# Reading the interface of a minibinder for ribosomal protein L19

The target is bacterial 50S ribosomal protein L19, and the starting design is a 92-residue minibinder. All structures and affinity changes here are computed predictions, and none has been checked by experiment.

Target: MSLKFTHKDIEFNIGETVKVQYKIKEKDKERLQAFDGIIMAITGRGDNLTFLVVKKATDGISVERIFPVNSPWIDSIKKIRSPKHKVRRSKLYFLRKERARSL

Starting design: DFYAEALREARERFEREGLPSLGFITFDILRRDGRSALVVAFRGEDGEPVLLVFAPRSSRRRFRRFLREFRREFPREYRQYRRHLERFFREQ

Structure prediction before any mutation:
């Protein structure tokens, strides 16, 4: 059961809004692309530790993406916002609901 | 049909944003109104994007076939993602 993970010596907690910069292959070069959202779950241990980020897309669709913490394709993770309310759960699946409060 | 919408949304996003570098596979779960779809995206052997969409109840055989290939071709990634992927189909 995990409420946090560390990436490049920075601690990240469930409920934080983050920007995950990951590597994209283009024709003859690589660039960075962002996936911004709320850390909803942290699962696994050791080399298999992963975190789940959720964001809203168009038409009420939510998109959840799974990131291995130690993936070589993650360039950086930046904190955008801390949650307004204390988070005591290791999973925030209520964020899947359309009317879920912002954290 | 939600699965057609999920495929369209995924295609548009990857056309706009691109796919991660060679060897990286994205696993996205798209949800709306109690429906869900697992979208798997990766670069094929020729560098072309490959998008696979799985429904939790009707795609189990096709998903098991995908997992068998995924485990063989990407054993490290399989170990990292396996629990999330299996959970998606068990949430019934």
């Amino acid at each position: 059961m995990s409420l946090k993970f560390t990436h490049k010596d920075i601690e990240f907690n469930i409920g934080e809004t983050v920007k995950v910069q990951y590597k994209i292959k283009e024709k003859d070069k690589e660039r960075l692309q962002a996936f911004d959202g709320i850390i909803m779950a942290i699962t696994g241990r050791g080399d298999n530790l992963t975190f789940l980020v959720v964001k809203k897309a168009t038409d009420g669709i939510s998109v959840e993406r799974i990131f291995p913490v130690n993936s070589p394709w993650i360039d950086s993770i930046k904190k955008i916002r801390s949650p307004k309310h204390k988070v005591r759960r290791s999973k925030l699946y209520f964020l899947r609901k359309e009317r879920a409060r912002s954290l | 049909d939600f699965y057609a919408e999920a495929l369209r949304e995924a295609r548009e996003r990857f056309e706009r944003e691109g796919l991660p570098s060679l060897g990286f596979i994205t696993f996205d779960i798209l949800r709306r109104d109690g429906r869900s779809a697992l979208v798997v995206a990766f670069r094929g052997e020729d560098g072309e994007p490959v998008l696979l969409v799985f429904a939790p109840r009707s795609s189990r055989r096709r998903f098991r076939r995908f997992l068998r290939e995924f485990r063989r071709e990407f054993p490290r990634e399989y170990r990292q993602y396996r629990r999330h992927l299996e959970r998606f189909f068990r949430e019934q």

The binder's first strand pairs with a target strand, with backbone hydrogen bonds from binder F27, I29 and R31 to target I66, E64 and S62. Its first helix lies against target A57, I61 and Q33, a loop reaches target K23 and W73, and its third helix covers target T43, T50 and P68. Each design is compared with the template, the best sequence so far.

## 1. I29→P

With I29→P, predicted affinity decreases sharply, and no reliable pose emerges. Binder I29 forms a backbone hydrogen bond with target E64. Proline has no amide hydrogen and fits poorly within a strand, so it probably disrupts the pairing.

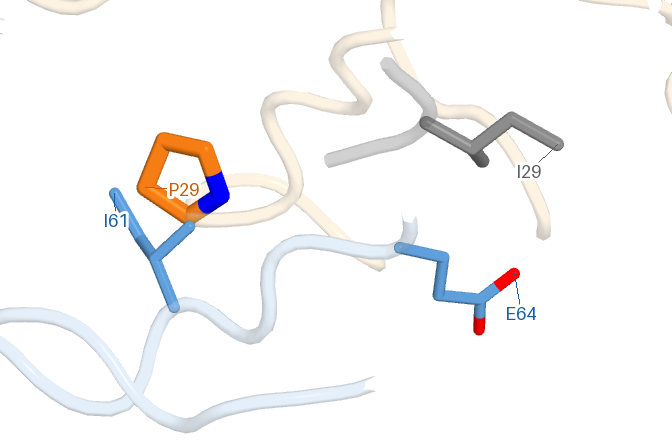
I29→P overlaid on the template's pose near target I61 and E64, with the old side chain gray, the new one orange and target residues blue. Dashes in these pictures mark polar contacts in a single prediction; the text follows the consensus of the predictions, so the two can differ.

## 2. R83→H

R83→H increases predicted affinity. In the binder's third helix, both arginine and histidine rest against target T43, so the contacts leave the gain unexplained. This design becomes the template.

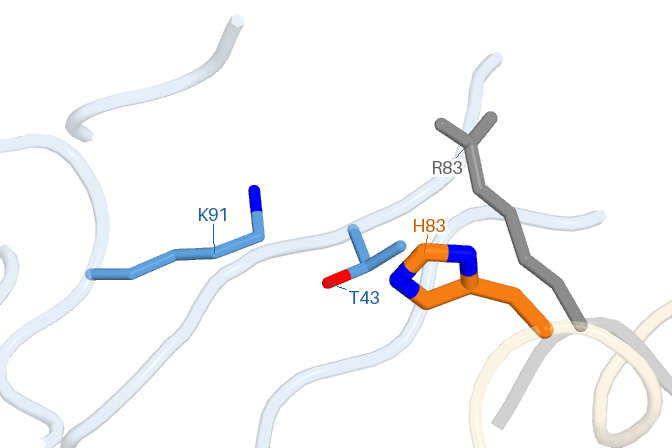
R83→H with target T43 and K91.

## 3. E17→L

A large decrease in predicted affinity follows E17→L. In the first helix, binder E17 makes a salt bridge with target K55, touches target Q33 and hydrogen-bonds through its backbone to target R31. Leucine trades all of this for contact with target I24, and the binder's loop loses its hold on target W73. An acid seems better suited to these polar, basic neighbors.

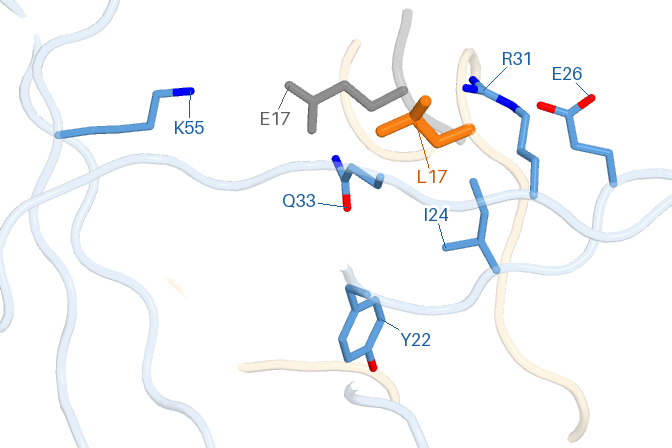
E17→L with target residues including I24, R31, Q33 and K55.

## 4. R13→K/R31→Y

Predicted affinity decreases steeply for R13→K/R31→Y. Binder position 13 stays positive, now near target K55 instead of R65. Tyrosine at binder position 31 keeps the backbone bond to target S62 but loses the salt bridge and packing with target E64. That loss may matter, though the two replacements cannot be separated.

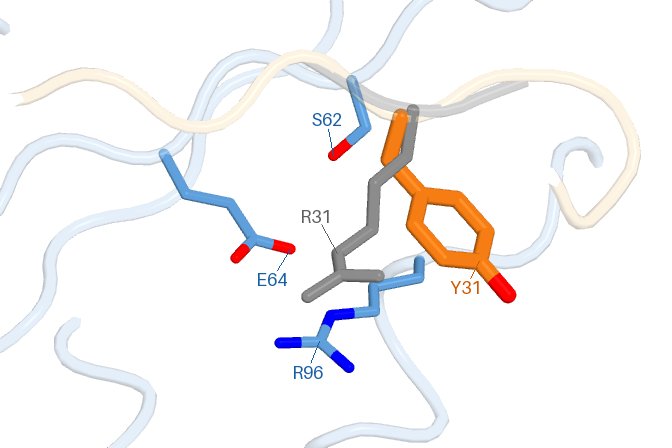
R31→Y with target S62, E64 and R96.

## 5. L30→R

L30→R greatly decreases predicted affinity and leaves the pose uncertain. Binder L30 extends from the paired strand onto target I61 and V63, a hydrophobic patch that probably tolerates a charge poorly.

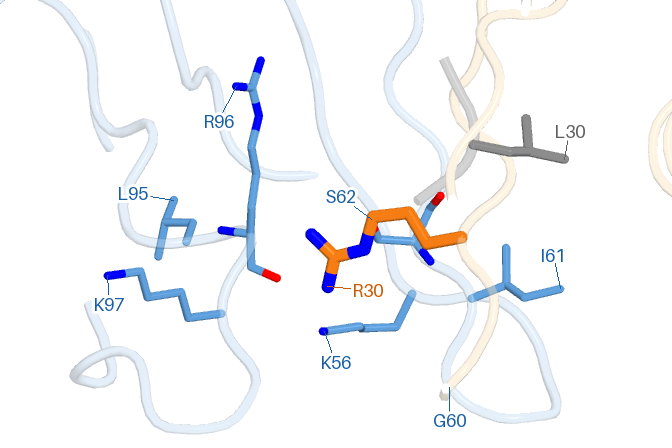
L30→R overlaid on the template's pose, with target residues including K56, I61 and R96.

## 6. Y81→V

For Y81→V, predicted affinity decreases. From the third helix, binder Y81 covers target I66 and P68, whereas valine only grazes I66. The smaller side chain likely cannot span this nonpolar surface.

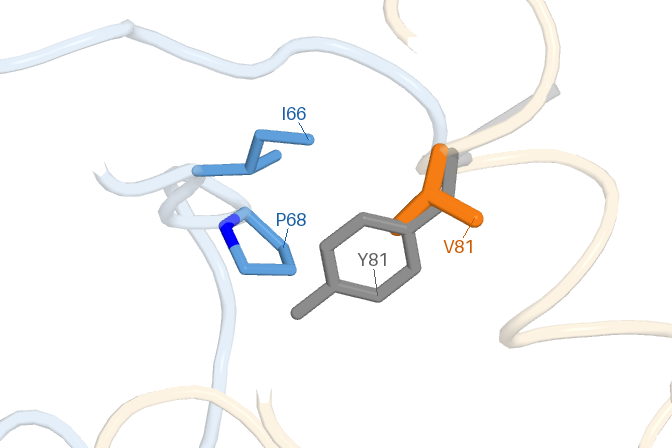
Y81→V with target I66 and P68.

## 7. E17→D/R43→M

E17→D/R43→M brings a large decrease in predicted affinity. The shorter acid at binder position 17 holds no lasting contact. In the binder's second strand, methionine still touches target K25 but lacks arginine's hydrogen bond to its backbone. The pose also shifts, and either replacement could be responsible.

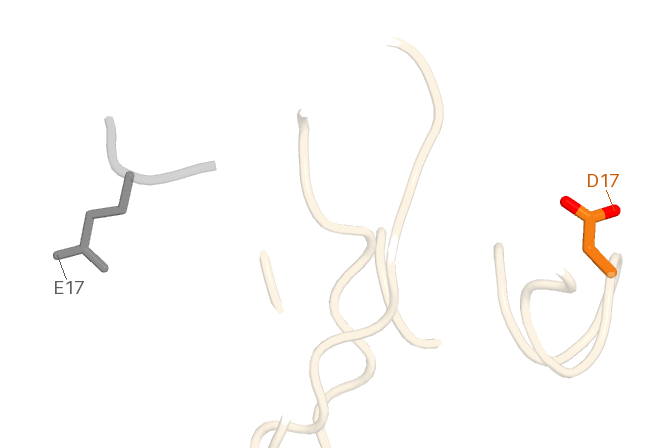
E17→D, with the old binder overlaid on the new pose and no target residue near enough to draw.

## 8. E17→V/R31→I

Predicted affinity decreases strongly with E17→V/R31→I. Binder V17 still touches target Q33, and binder I31 still lies against target E64 and R96. However, the salt bridges to target K55 and E64 are both gone, suggesting that nonpolar contact is a poor substitute for at least one.

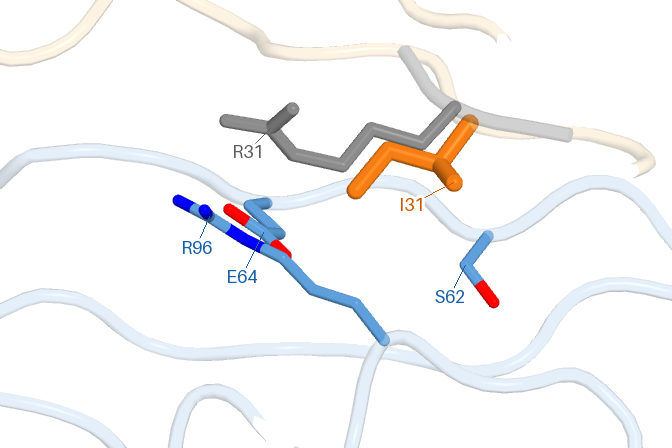
R31→I with target S62, E64 and R96.

## 9. E17→R/P20→Y

With E17→R/P20→Y, the decrease in predicted affinity is large. Neither new residue keeps a stable contact. Arginine reverses the charge that paired with target K55, while tyrosine replaces a loop proline that skimmed target Y22 through K25. Binder L19 also loses its backbone bond to target K25. Charge, loop shape or both may contribute.

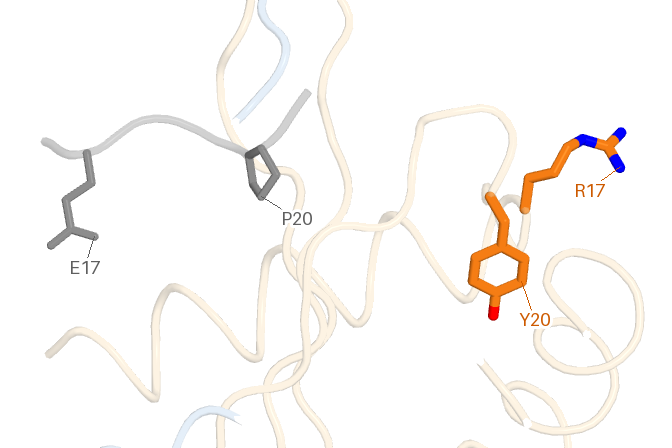
E17→R/P20→Y, with the old binder overlaid on the new pose and no target residue near enough to draw.

## 10. S21→I/R76→T

S21→I/R76→T decreases predicted affinity. In the loop, binder S21 hydrogen-bonds to target E30 and touches target W73, but isoleucine merely brushes target K23 and I24. In the third helix, threonine gives up arginine's faint contact with target N48. A looser loop is a plausible cause, though it is not tested alone.

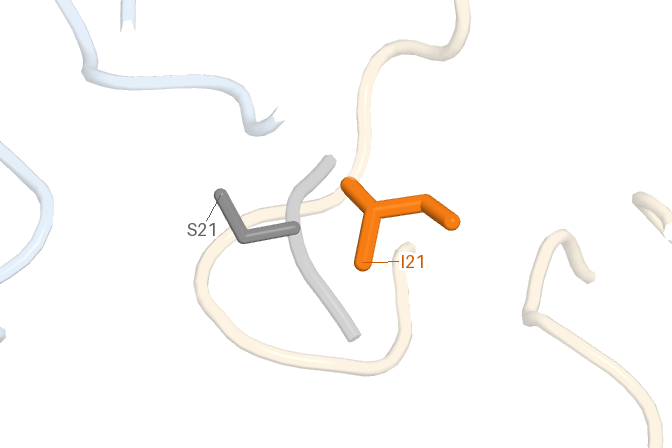
S21→I, with the old binder overlaid on the new pose and no target residue near enough to draw.

## 11. R31→D

R31→D decreases predicted affinity drastically, and the model finds no dependable pose. Aspartate would put a negative charge where binder R31 pairs with target E64. All three designs lacking this arginine fare badly, suggesting that its salt bridge outweighs any repulsion from nearby target R96.

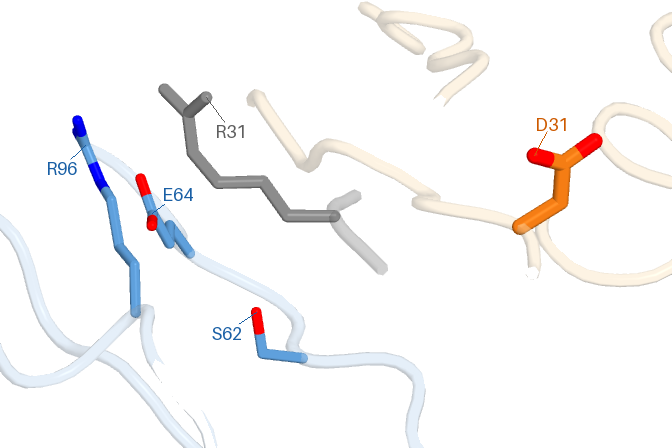
R31→D overlaid on the template's pose, with target S62, E64 and R96.

## 12. D28→S

Predicted affinity decreases sharply after D28→S. On the paired strand, binder D28 lies against target V63 and R65 and forms a salt bridge with the latter. Serine offers only a hydrogen bond to that arginine, and the pose shifts. The charge pair probably helps position the binder.

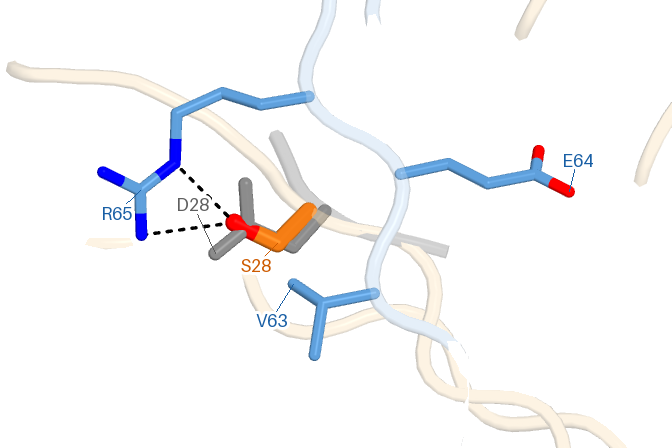
D28→S with target V63, E64 and R65.

## 13. R87→L

R87→L leaves predicted affinity essentially unchanged. In the third helix, binder R87 touches and hydrogen-bonds to target Y93 but sits near the positive target K91. Leucine makes no lasting contact, so lost attraction and relieved repulsion may cancel. The template keeps arginine.

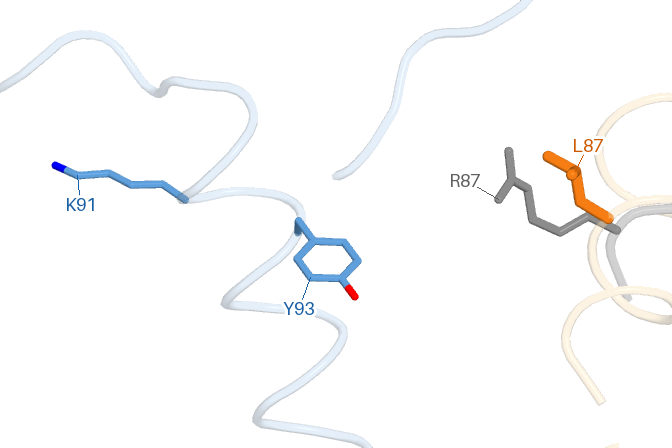
R87→L with target K91 and Y93.

## 14. E5→D/S21→P

Predicted affinity increases with E5→D/S21→P. Binder P21 gives up serine's hydrogen bond but nestles against target K23, I24, K25 and E30, while binder F24 gains contact with target P72. In the first helix, glutamate had no stable partner, and binder D5 sits near the like-charged target D59. Proline may stiffen the loop in a well-fitting shape, although its effect is not isolated. Both replacements enter the template.

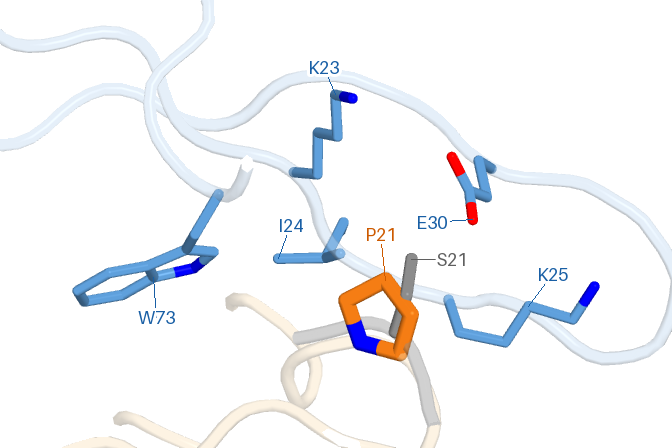
S21→P with target K23, I24, K25, E30 and W73.

## 15. I25→L/F27→L

I25→L/F27→L gives a decrease in predicted affinity. Binder position 25 only grazes target W73 with either side chain. Binder L27 keeps its backbone bond to target I66 and adds packing there, but binder P21 loses contact with target I24, K25 and E30. The pair may unsettle the loop.

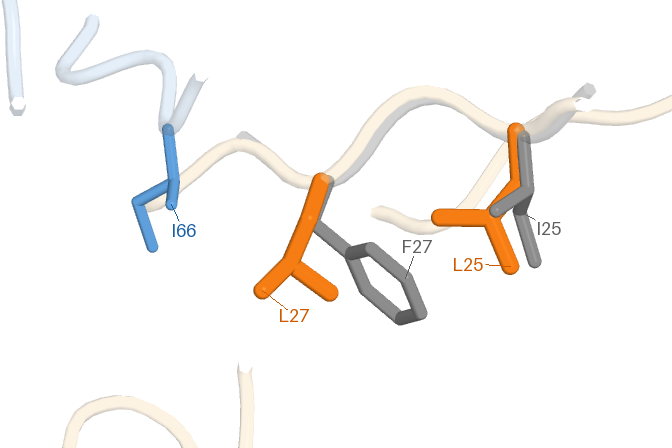
I25→L/F27→L with target I66.

## 16. L22→E/T26→M

Predicted affinity holds about level for L22→E/T26→M. Position 22 in the binder's loop has no lasting contact before or after. At binder position 26, methionine exchanges threonine's contact with target R65 for target Y22 and W73, apparently an even trade. Neither replacement is kept.

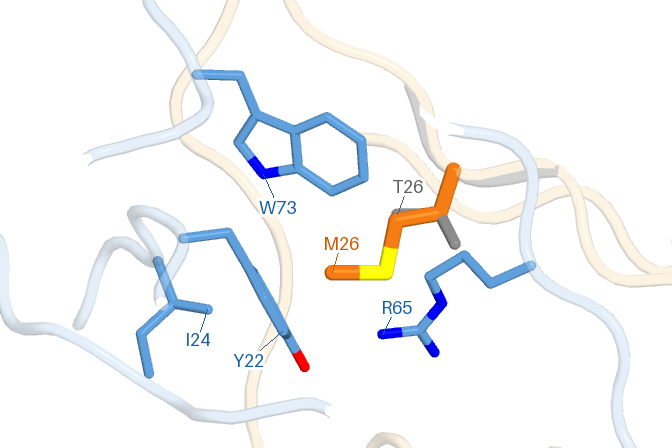
T26→M with target Y22, I24, R65 and W73.

## 17. I25→L

Alone, I25→L has no appreciable effect on predicted affinity, and the template stands. The binder residue still only skims target W73. This points to F27→L, alone or in combination, as the source of the decrease in design 15.

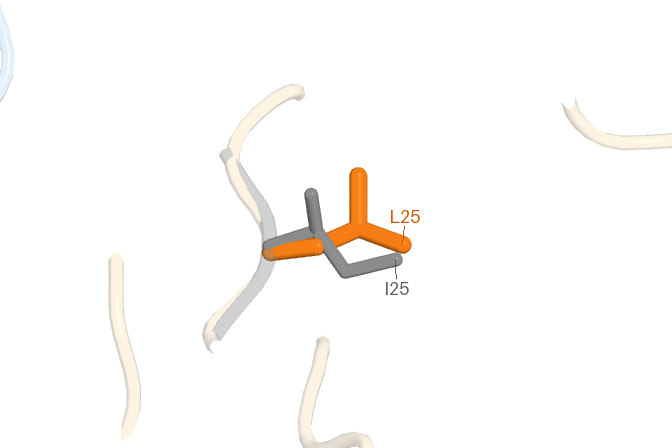
I25→L, with no target residue near enough to draw.

## The resulting design

The best overall is design 14, carrying E5→D/S21→P/R83→H. Its predicted affinity is much higher than that of the starting design, and its interface is modelled with confidence.

Final sequence: DFYADALREARERFEREGLPPLGFITFDILRRDGRSALVVAFRGEDGEPVLLVFAPRSSRRRFRRFLREFRREFPREYRQYRHHLERFFREQ

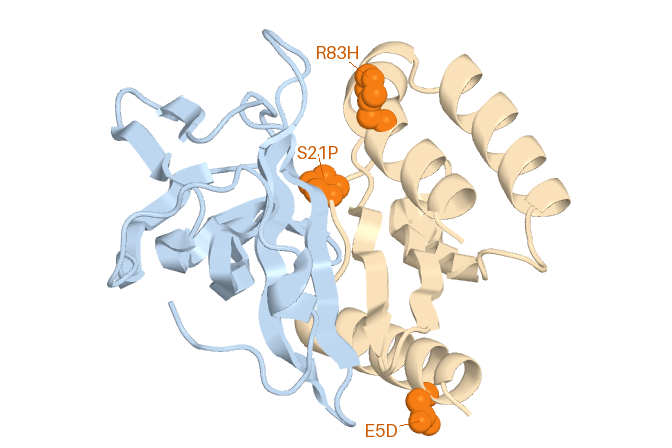
The final complex, with the target pale blue, the binder pale orange and the changed side chains as orange spheres.

## What this target wants

The predictions favor an intact strand pairing through binder positions 27, 29 and 31, supported by complementary charges: binder D28 with target R65, and binder R31 with target E64. They also favor hydrophobic cover, from binder L30 on target I61 and V63 and from the large ring of binder Y81 on target I66 and P68.

Around this core, the binder's preferred residues are glutamate at 17, histidine at 83, probably phenylalanine at 27, and proline at 21, which is tested only alongside D5. Binder positions 22, 25, 26 and 87 appear more tolerant.

The predictions argue against proline in the paired strand, a charge at binder position 30, a small side chain at 81, and removing or reversing the charges at 17, 28 and 31.